# Fitting a helical minibinder to a galectin-like protein from Saccostrea

The site on this galectin-7-like protein from Saccostrea posed a problem of mixed chemistry. Its strands exposed hydrophobic side chains, with acidic residues close by. A binder had to cover the oily surface without stranding those charges, using side chains that fitted the space available.

Target sequence: MSREKPVPYSTRVPDGVVPGRSIIIKGMVTADDRFAINLKSGEEFGFHFNPRPSQGCVVMNHCQGGWGPEERIDGSMFQAGQPFEICIHVQPNEYLVFINQNPDPHYFNIRLFPLEKYDELHIDGSVEINEITYA

Starting binder, a 78-residue minibinder: QLHRPLTEEEFKAALQELRRLAAQFPPGTALAISFKYLIRGIRAEAKRRRRSGAPPYTRAEFEEVRRALRERLEEARQ

Here is the predicted structure of the unmutated complex.
Amino acid sequence: MSREKPVPYSTRVPDGVVPGRSIIIKGMVTADDRFAINLKSGEEFGFHFNPRPSQGCVVMNHCQGGWGPEERIDGSMFQAGQPFEICIHVQPNEYLVFINQNPDPHYFNIRLFPLEKYDELHIDGSVEINEITYA
Amino acid sequence: QLHRPLTEEEFKAALQELRRLAAQFPPGTALAISFKYLIRGIRAEAKRRRRSGAPPYTRAEFEEVRRALRERLEEARQ
Repeated sequence: MSREKPVPYSTRVPDGVVPGRSIIIKGMVTADDRFAINLKSGEEFGFHFNPRPSQGCVVMNHCQGGWGPEERIDGSMFQAGQPFEICIHVQPNEYLVFINQNPDPHYFNIRLFPLEKYDELHIDGSVEINEITYA
Repeated sequence: QLHRPLTEEEFKAALQELRRLAAQFPPGTALAISFKYLIRGIRAEAKRRRRSGAPPYTRAEFEEVRRALRERLEEARQ
């Protein structure tokens, strides 16, 4: 079960997305355009985490009948050929995102409720998926 | 006394104790990974409290976390 997963990748999160859960994605950036890790329900994105190496940023948002206001953070750690580890840690009113060895998370306030509705993990773009851990 | 805010040095010592307990789980297991991020979350929340002027963690809060961790460790050994 350690072989590379195809992209675009989509799966229902085992045991659901609930407060206290972590989703850990180990992968590699394959090109300097962009990739995304999403928590979805149908066409709605409860959480959109979008590294853009070409722009040196990460964009976070939601989508429900249209994209909401963007939240941007530094994304200089994402460059083509660079491996990464991203943990999405779920809390009742926010997602905490830990990137690589940085112990300080980035925060995204949850906009769409119930948060448990958005239990499809979807990964797409210029990215290779090496391992996904559900904790 | 259990309900007073911990000093920074007391907090660091308490956090290190949690790390030592978490290290008793086999590396790479879902449970070990869960506790890694639990501990990171506690550290992050403590920093956020300091920036906002909220009261720091108390000994009582830490003892609850430590008790829960010991219970999970004991369950894993059965």

All structures and binding effects described here were computed, not measured.

The starting binder met the target with its second helix. Binder Ile33, Ser34, Tyr37 and Arg40 together covered target Ile24, Cys87, Phe98 and Ala135, while binder Ala44 rested on target Pro105. Salt bridges joined binder Lys36 to target Glu85, binder Arg43 and Lys47 to target Asp104, and binder Arg48 to target Glu94. Each design was made from, and compared with, the best one so far, called the baseline.

## The second helix and its charged surroundings

With threonine in place of the binder's Lys36, predicted binding improved. The salt bridge to target Glu85 disappeared, threonine found no lasting partner, and binder Glu45 came near the like-charged target Glu94. These contacts did not explain the gain, but they suggested that the bridge was dispensable. This design became the baseline.

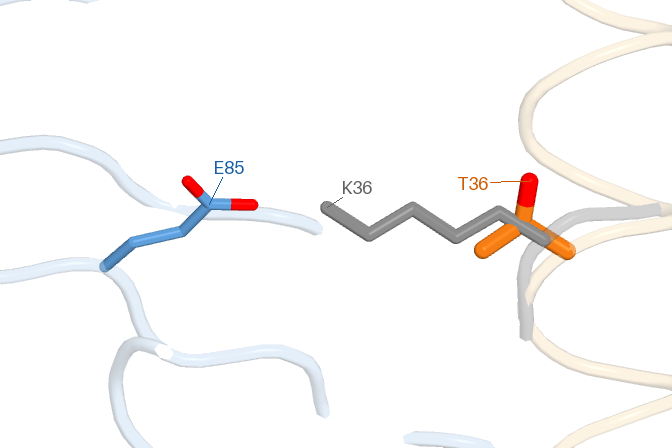
Threonine in place of Lys36 near target Glu85, with the old side chain gray, the new one orange and target residues blue. Only one of the repeated predictions is pictured each time, with dashes for its possible hydrogen bonds; the text counts only contacts that most of the models share.

When tyrosine replaced Arg40, glutamine replaced Arg43 and lysine replaced Arg48, the binder was predicted to be a far looser partner. Tyr40 touched target Phe98 and Pro103, but Gln43 lost the contacts with target Pro103 and Asp104. Lys48 kept the bridge to target Glu94 while giving up target Tyr107, perhaps for want of arginine's flat guanidinium group. No single swap could be blamed.

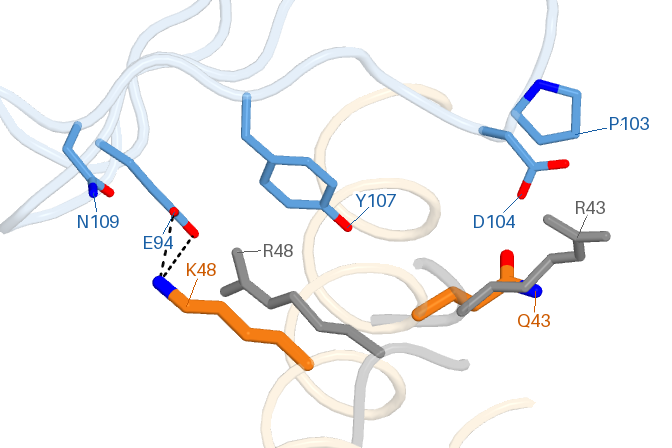
Lysine in place of Arg48 and glutamine in place of Arg43, with target Glu94, Pro103, Asp104 and Tyr107.

Glutamate in place of the binder's Ala44 severely compromised predicted affinity. Alanine had sat against target Pro105, its backbone hydrogen-bonded to target Tyr107, whereas the variant could not be placed reliably. A longer, acidic side chain probably fitted poorly in this close approach near target Asp104.

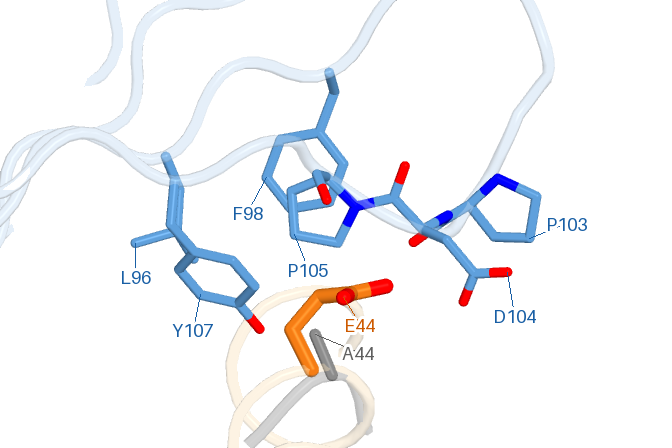
Glutamate in place of Ala44, laid onto the earlier pose, with target Asp104, Pro105 and Tyr107.

Per the model, histidine in place of the binder's Leu38 probably left affinity unaltered. Leucine had made no lasting contact, and histidine only grazed target His89. The swap was not kept.

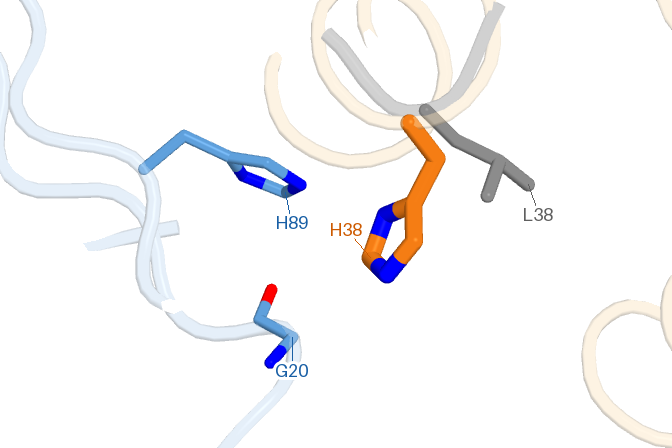
Histidine in place of Leu38, with target Gly20 and His89.

Leucine in place of the binder's Lys47 gave the predicted advantage to the baseline. The salt bridge to target Asp104 dwindled to a faint touch, as expected of a side chain that cannot pair with a carboxylate. New contacts, from the backbone of binder Gly41 to target Gln91 and from binder Ala44 to target Tyr107, apparently did not compensate.

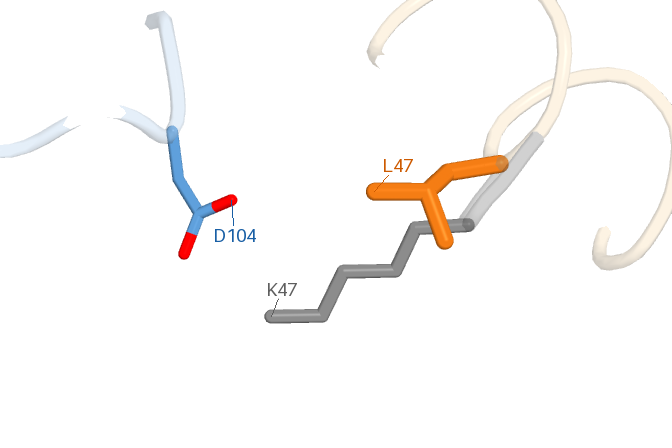
Leucine in place of Lys47, with target Asp104.

## The strand surface and its margins

With phenylalanine in place of Tyr37, histidine in place of Leu38 and methionine in place of Tyr57, the binder's modelled binding improved. Phe37 gave up the hydrogen bond to target Glu85, kept target Ile24, Cys87 and Phe98, and added target His89. His38 now lay against target Gly20 and His89, while Met57, in a loop, stayed clear of the target. Elsewhere, binder Arg43 lost its bridge to target Asp104, and binder Arg72 approached the like-charged target Arg21.

Broader coverage of the strands may have helped, but histidine alone had been neutral, and no one swap could take the credit. All three entered the baseline.

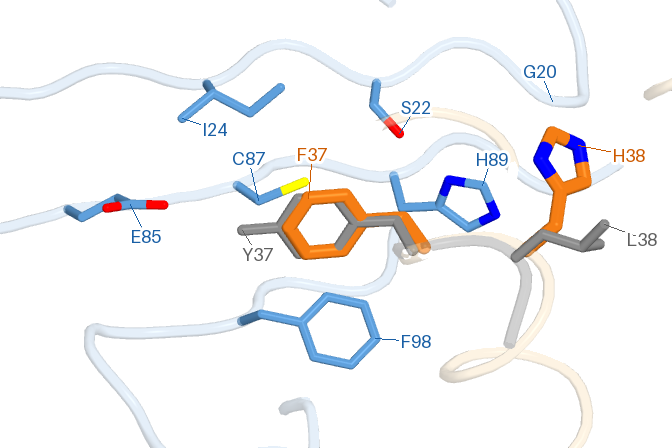
Phenylalanine in place of Tyr37 and histidine in place of Leu38, with target Gly20, Ile24, Cys87, His89 and Phe98.

Given glutamate in place of Thr36, the binder was predicted to be an unchanged partner. Neither side chain engaged the target, and separating binder Arg72 from target Arg21 brought no evident benefit. Threonine stayed.

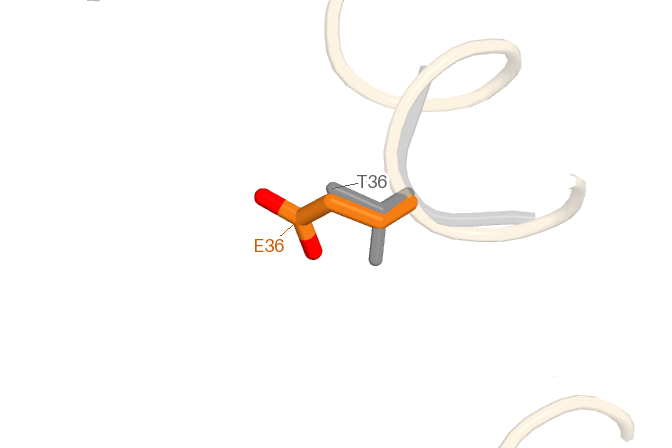
Glutamate in place of Thr36, with no target residue near enough to draw.

Putting aspartate in place of Ala30, glutamate in place of His38 and aspartate in place of Arg72 sharply reduced the binder's predicted affinity. Asp30, like alanine, only brushed target Tyr134 and Ala135. Glu38 kept target His89 but lost target Gly20. Asp72 lost a hydrogen bond to the backbone of target Ala135, along with the unfavorable proximity to target Arg21. Lost contacts or added negative charge could have been responsible.

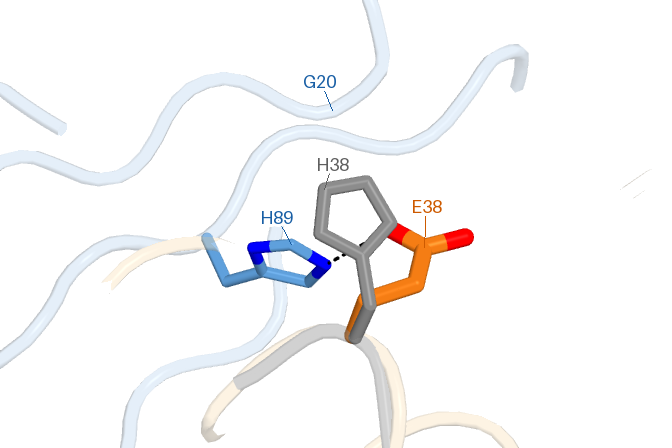
Glutamate in place of His38, with target Gly20 and His89.

According to the model, aspartate in place of Glu75, on the binder's third helix, probably did not alter affinity. The shorter acid no longer formed the salt bridge to target Arg21, suggesting that this outlying pair contributed little. Glutamate was retained.

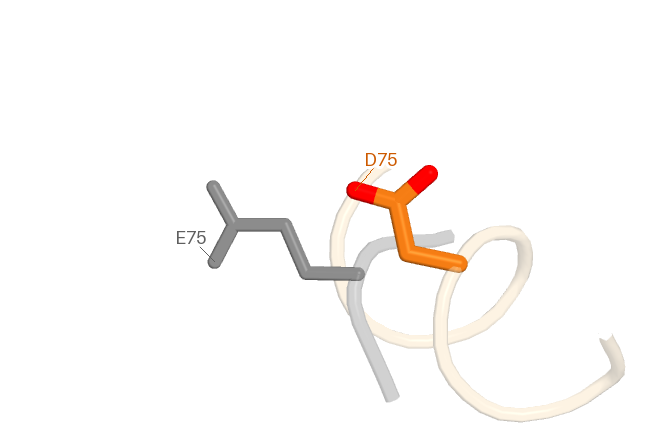
Aspartate in place of Glu75, with the old binder laid onto the new pose and no target residue near enough to draw.

## The helix face from position 37 to position 48

Methionine in place of the binder's Lys47 left the baseline far ahead in predicted binding. The bridge to target Asp104 vanished, and binder Phe37 lost target His89. Binder His38, Gly41 and Ala44 gained contacts with target Gly20, Gln91 and Tyr107, respectively, without making up the difference. Both uncharged replacements had now fared worse, implying that lysine's charge mattered here.

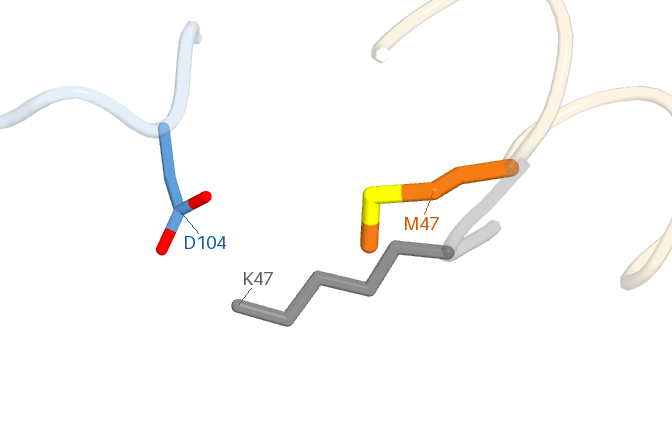
Methionine in place of Lys47, with target Asp104.

With lysine in place of the binder's Arg40, computed binding weakened greatly. Arginine had lain against target Phe98, and the variant yielded no trustworthy arrangement to inspect. Keeping the positive charge was evidently not enough.

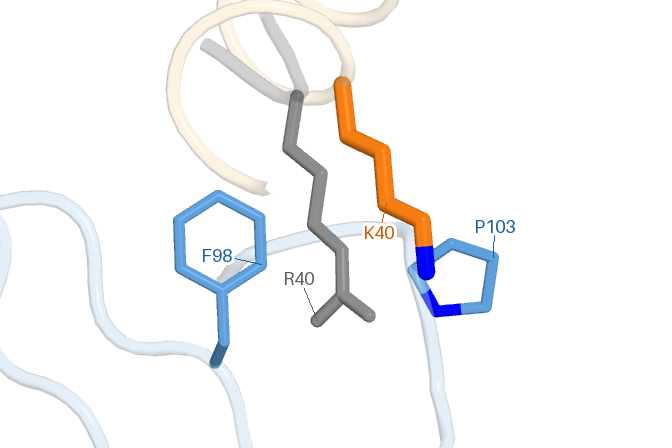
Lysine in place of Arg40, laid onto the earlier pose, with target Phe98 and Pro103.

When tyrosine returned in place of Phe37, the model found the binder an equally good partner. The ring still covered target Ile24, Cys87, His89 and Phe98, and its hydroxyl regained the hydrogen bond to target Glu85. The shared aromatic ring therefore seemed to matter more than the hydroxyl. Phenylalanine stayed.

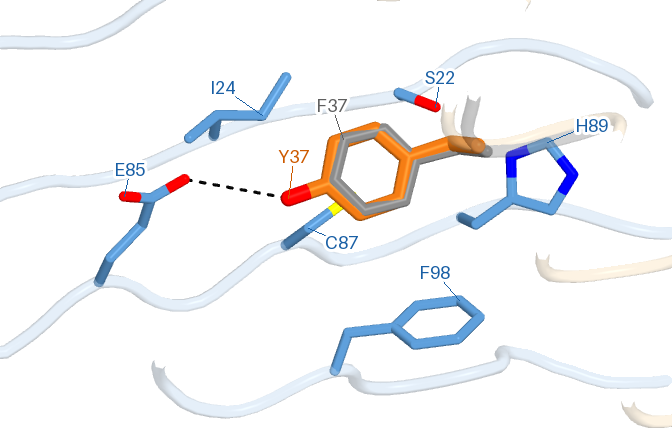
Tyrosine in place of Phe37, with target Ile24, Glu85, Cys87, His89 and Phe98.

Isoleucine in place of the binder's Gly41 badly compromised predicted affinity. Glycine had skimmed target Gln91, Leu96 and Phe98, whereas isoleucine pressed against target His89 and Phe98. Binder Arg40 gained a hydrogen bond to the backbone of target Asn102, but binder Ile33, Phe37 and His38 lost target Ala135, His89 and Gly20, respectively. The branched side chain probably wedged the helix out of position.

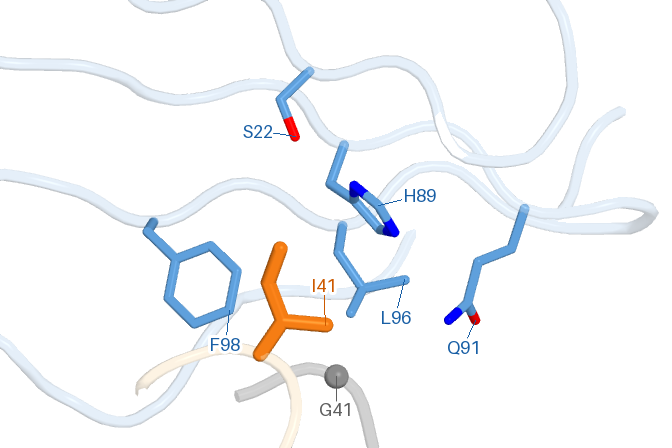
Isoleucine in place of Gly41, with target His89, Gln91, Leu96 and Phe98.

Per the model, tyrosine in place of Phe37, aspartate in place of Gly41 and aspartate in place of Glu75 probably lowered the binder's affinity greatly. No dependable complex emerged. The swaps at 37 and 75 had each been neutral alone, so suspicion fell on Asp41, which would put a charge in a cramped spot beside target Leu96 and Phe98.

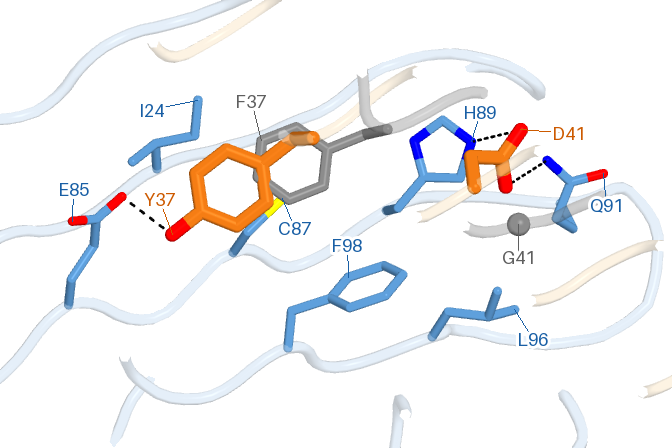
Tyrosine in place of Phe37 and aspartate in place of Gly41, with target Ile24, His89, Gln91, Leu96 and Phe98.

Glycine in place of Ala44, lysine in place of Glu45 and alanine in place of Arg48 gave the baseline a large predicted advantage. This binder, too, had no reliable placement. Lys45 might have relieved repulsion from target Glu94, but Gly44 removed the methyl group facing target Pro105 and could have loosened the helix. Ala48 removed the side chain that had engaged target Glu94 and Tyr107. These effects could not be separated.

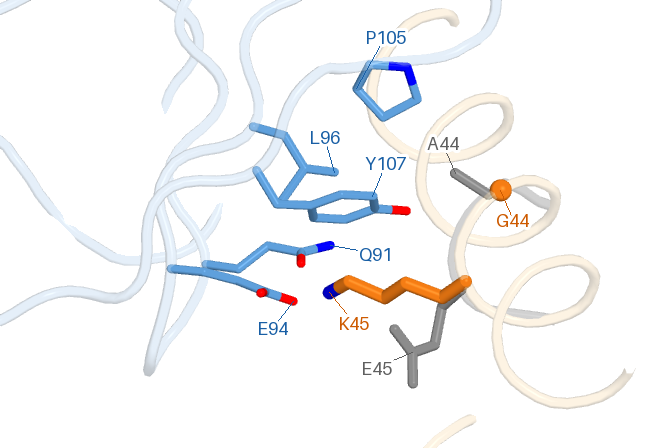
Lysine in place of Glu45 and glycine in place of Ala44, laid onto the earlier pose, with target Glu94, Pro105 and Tyr107.

With alanine in place of the binder's Gly41, predicted binding improved. Alanine lightly touched target His89 as well as Gln91, Leu96 and Phe98, and binder Glu45 no longer sat close to target Glu94. A methyl group plausibly fitted where larger side chains had not, and alanine also favors a helix more than glycine does. This design became the baseline.

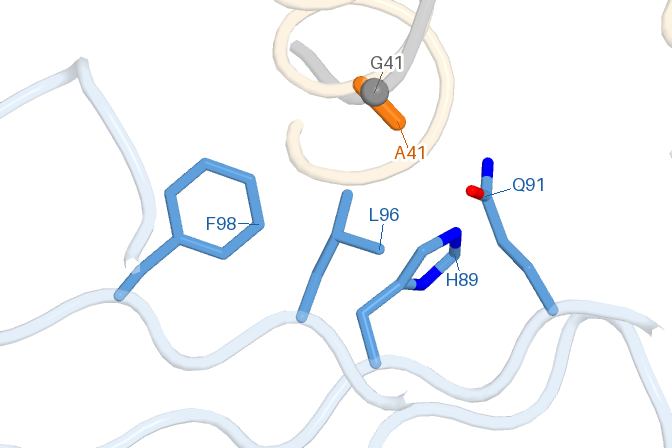
Alanine in place of Gly41, with target His89, Gln91, Leu96 and Phe98.

## The first helix and the edge by target Phe98

Carrying glutamate in place of Gln16, the binder was predicted to be an unchanged partner. This first-helix position made no sustained contact with the target in either form, and the swap was dropped.

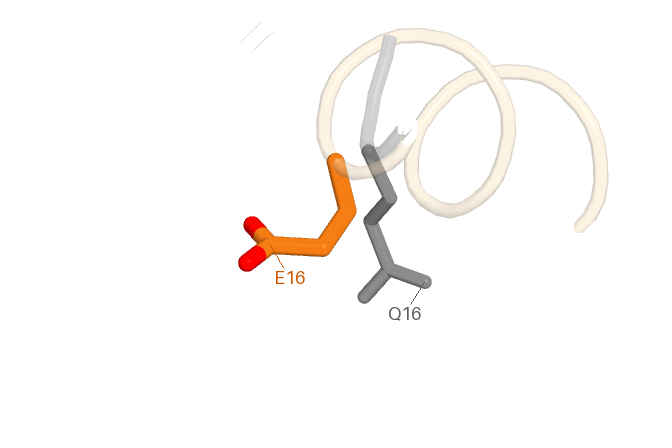
Glutamate in place of Gln16, with no target residue near enough to draw.

Leucine in place of the binder's Arg40 spared predicted affinity. It kept the contact with target Phe98 and added target Pro103, suggesting that nonpolar contact could serve here without a charge. Why lysine had fared so poorly remained unexplained. Arginine stayed.

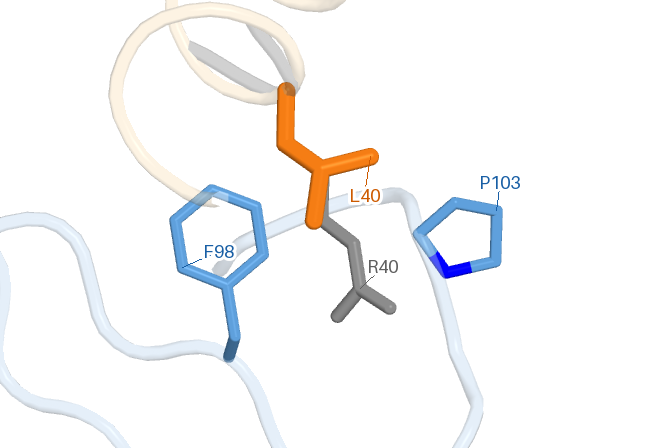
Leucine in place of Arg40, with target Phe98 and Pro103.

## The interface as a whole

The best design carried Thr36, Phe37, His38, Ala41 and Met57. It was predicted to bind far better than the starting binder, with a confidently modelled interface.

Final sequence: QLHRPLTEEEFKAALQELRRLAAQFPPGTALAISFTFHIRAIRAEAKRRRRSGAPPMTRAEFEEVRRALRERLEEARQ

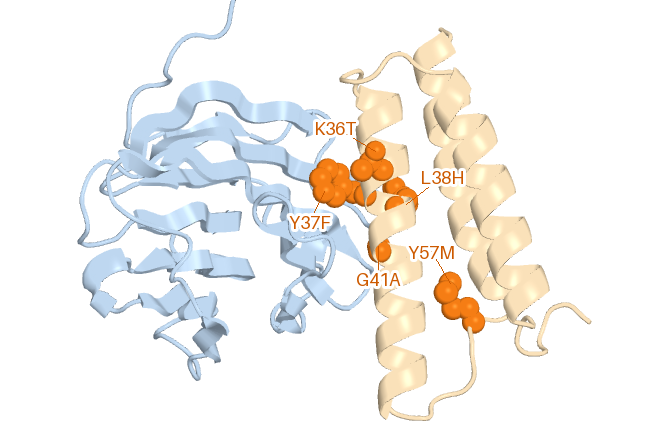
The final complex, with the target pale blue, the binder pale orange and side chains that differ from the start as orange spheres.

The predictions favored an aromatic ring at binder position 37, either phenylalanine or tyrosine, over target Ile24, Cys87, His89 and Phe98. Binder Ile33, Ser34 and His38 extended that footprint to target Ala135 and Gly20, and arginine or leucine at 40 covered target Phe98. Where the helix ran closest, at 41 and 44, alanine was preferred. Binder Lys47 supplied a positive charge for target Asp104, and binder Arg48 engaged target Glu94 and Tyr107, although it was never changed alone.

The model disfavored bulk at 41, glutamate at 44 and probably aspartate at 41, along with lysine at 40 and hydrophobic replacements at 47. Salt bridges were unequal in predicted value: the one from binder Lys47 appeared worth protecting, while those to target Glu85 and Arg21 could be given up.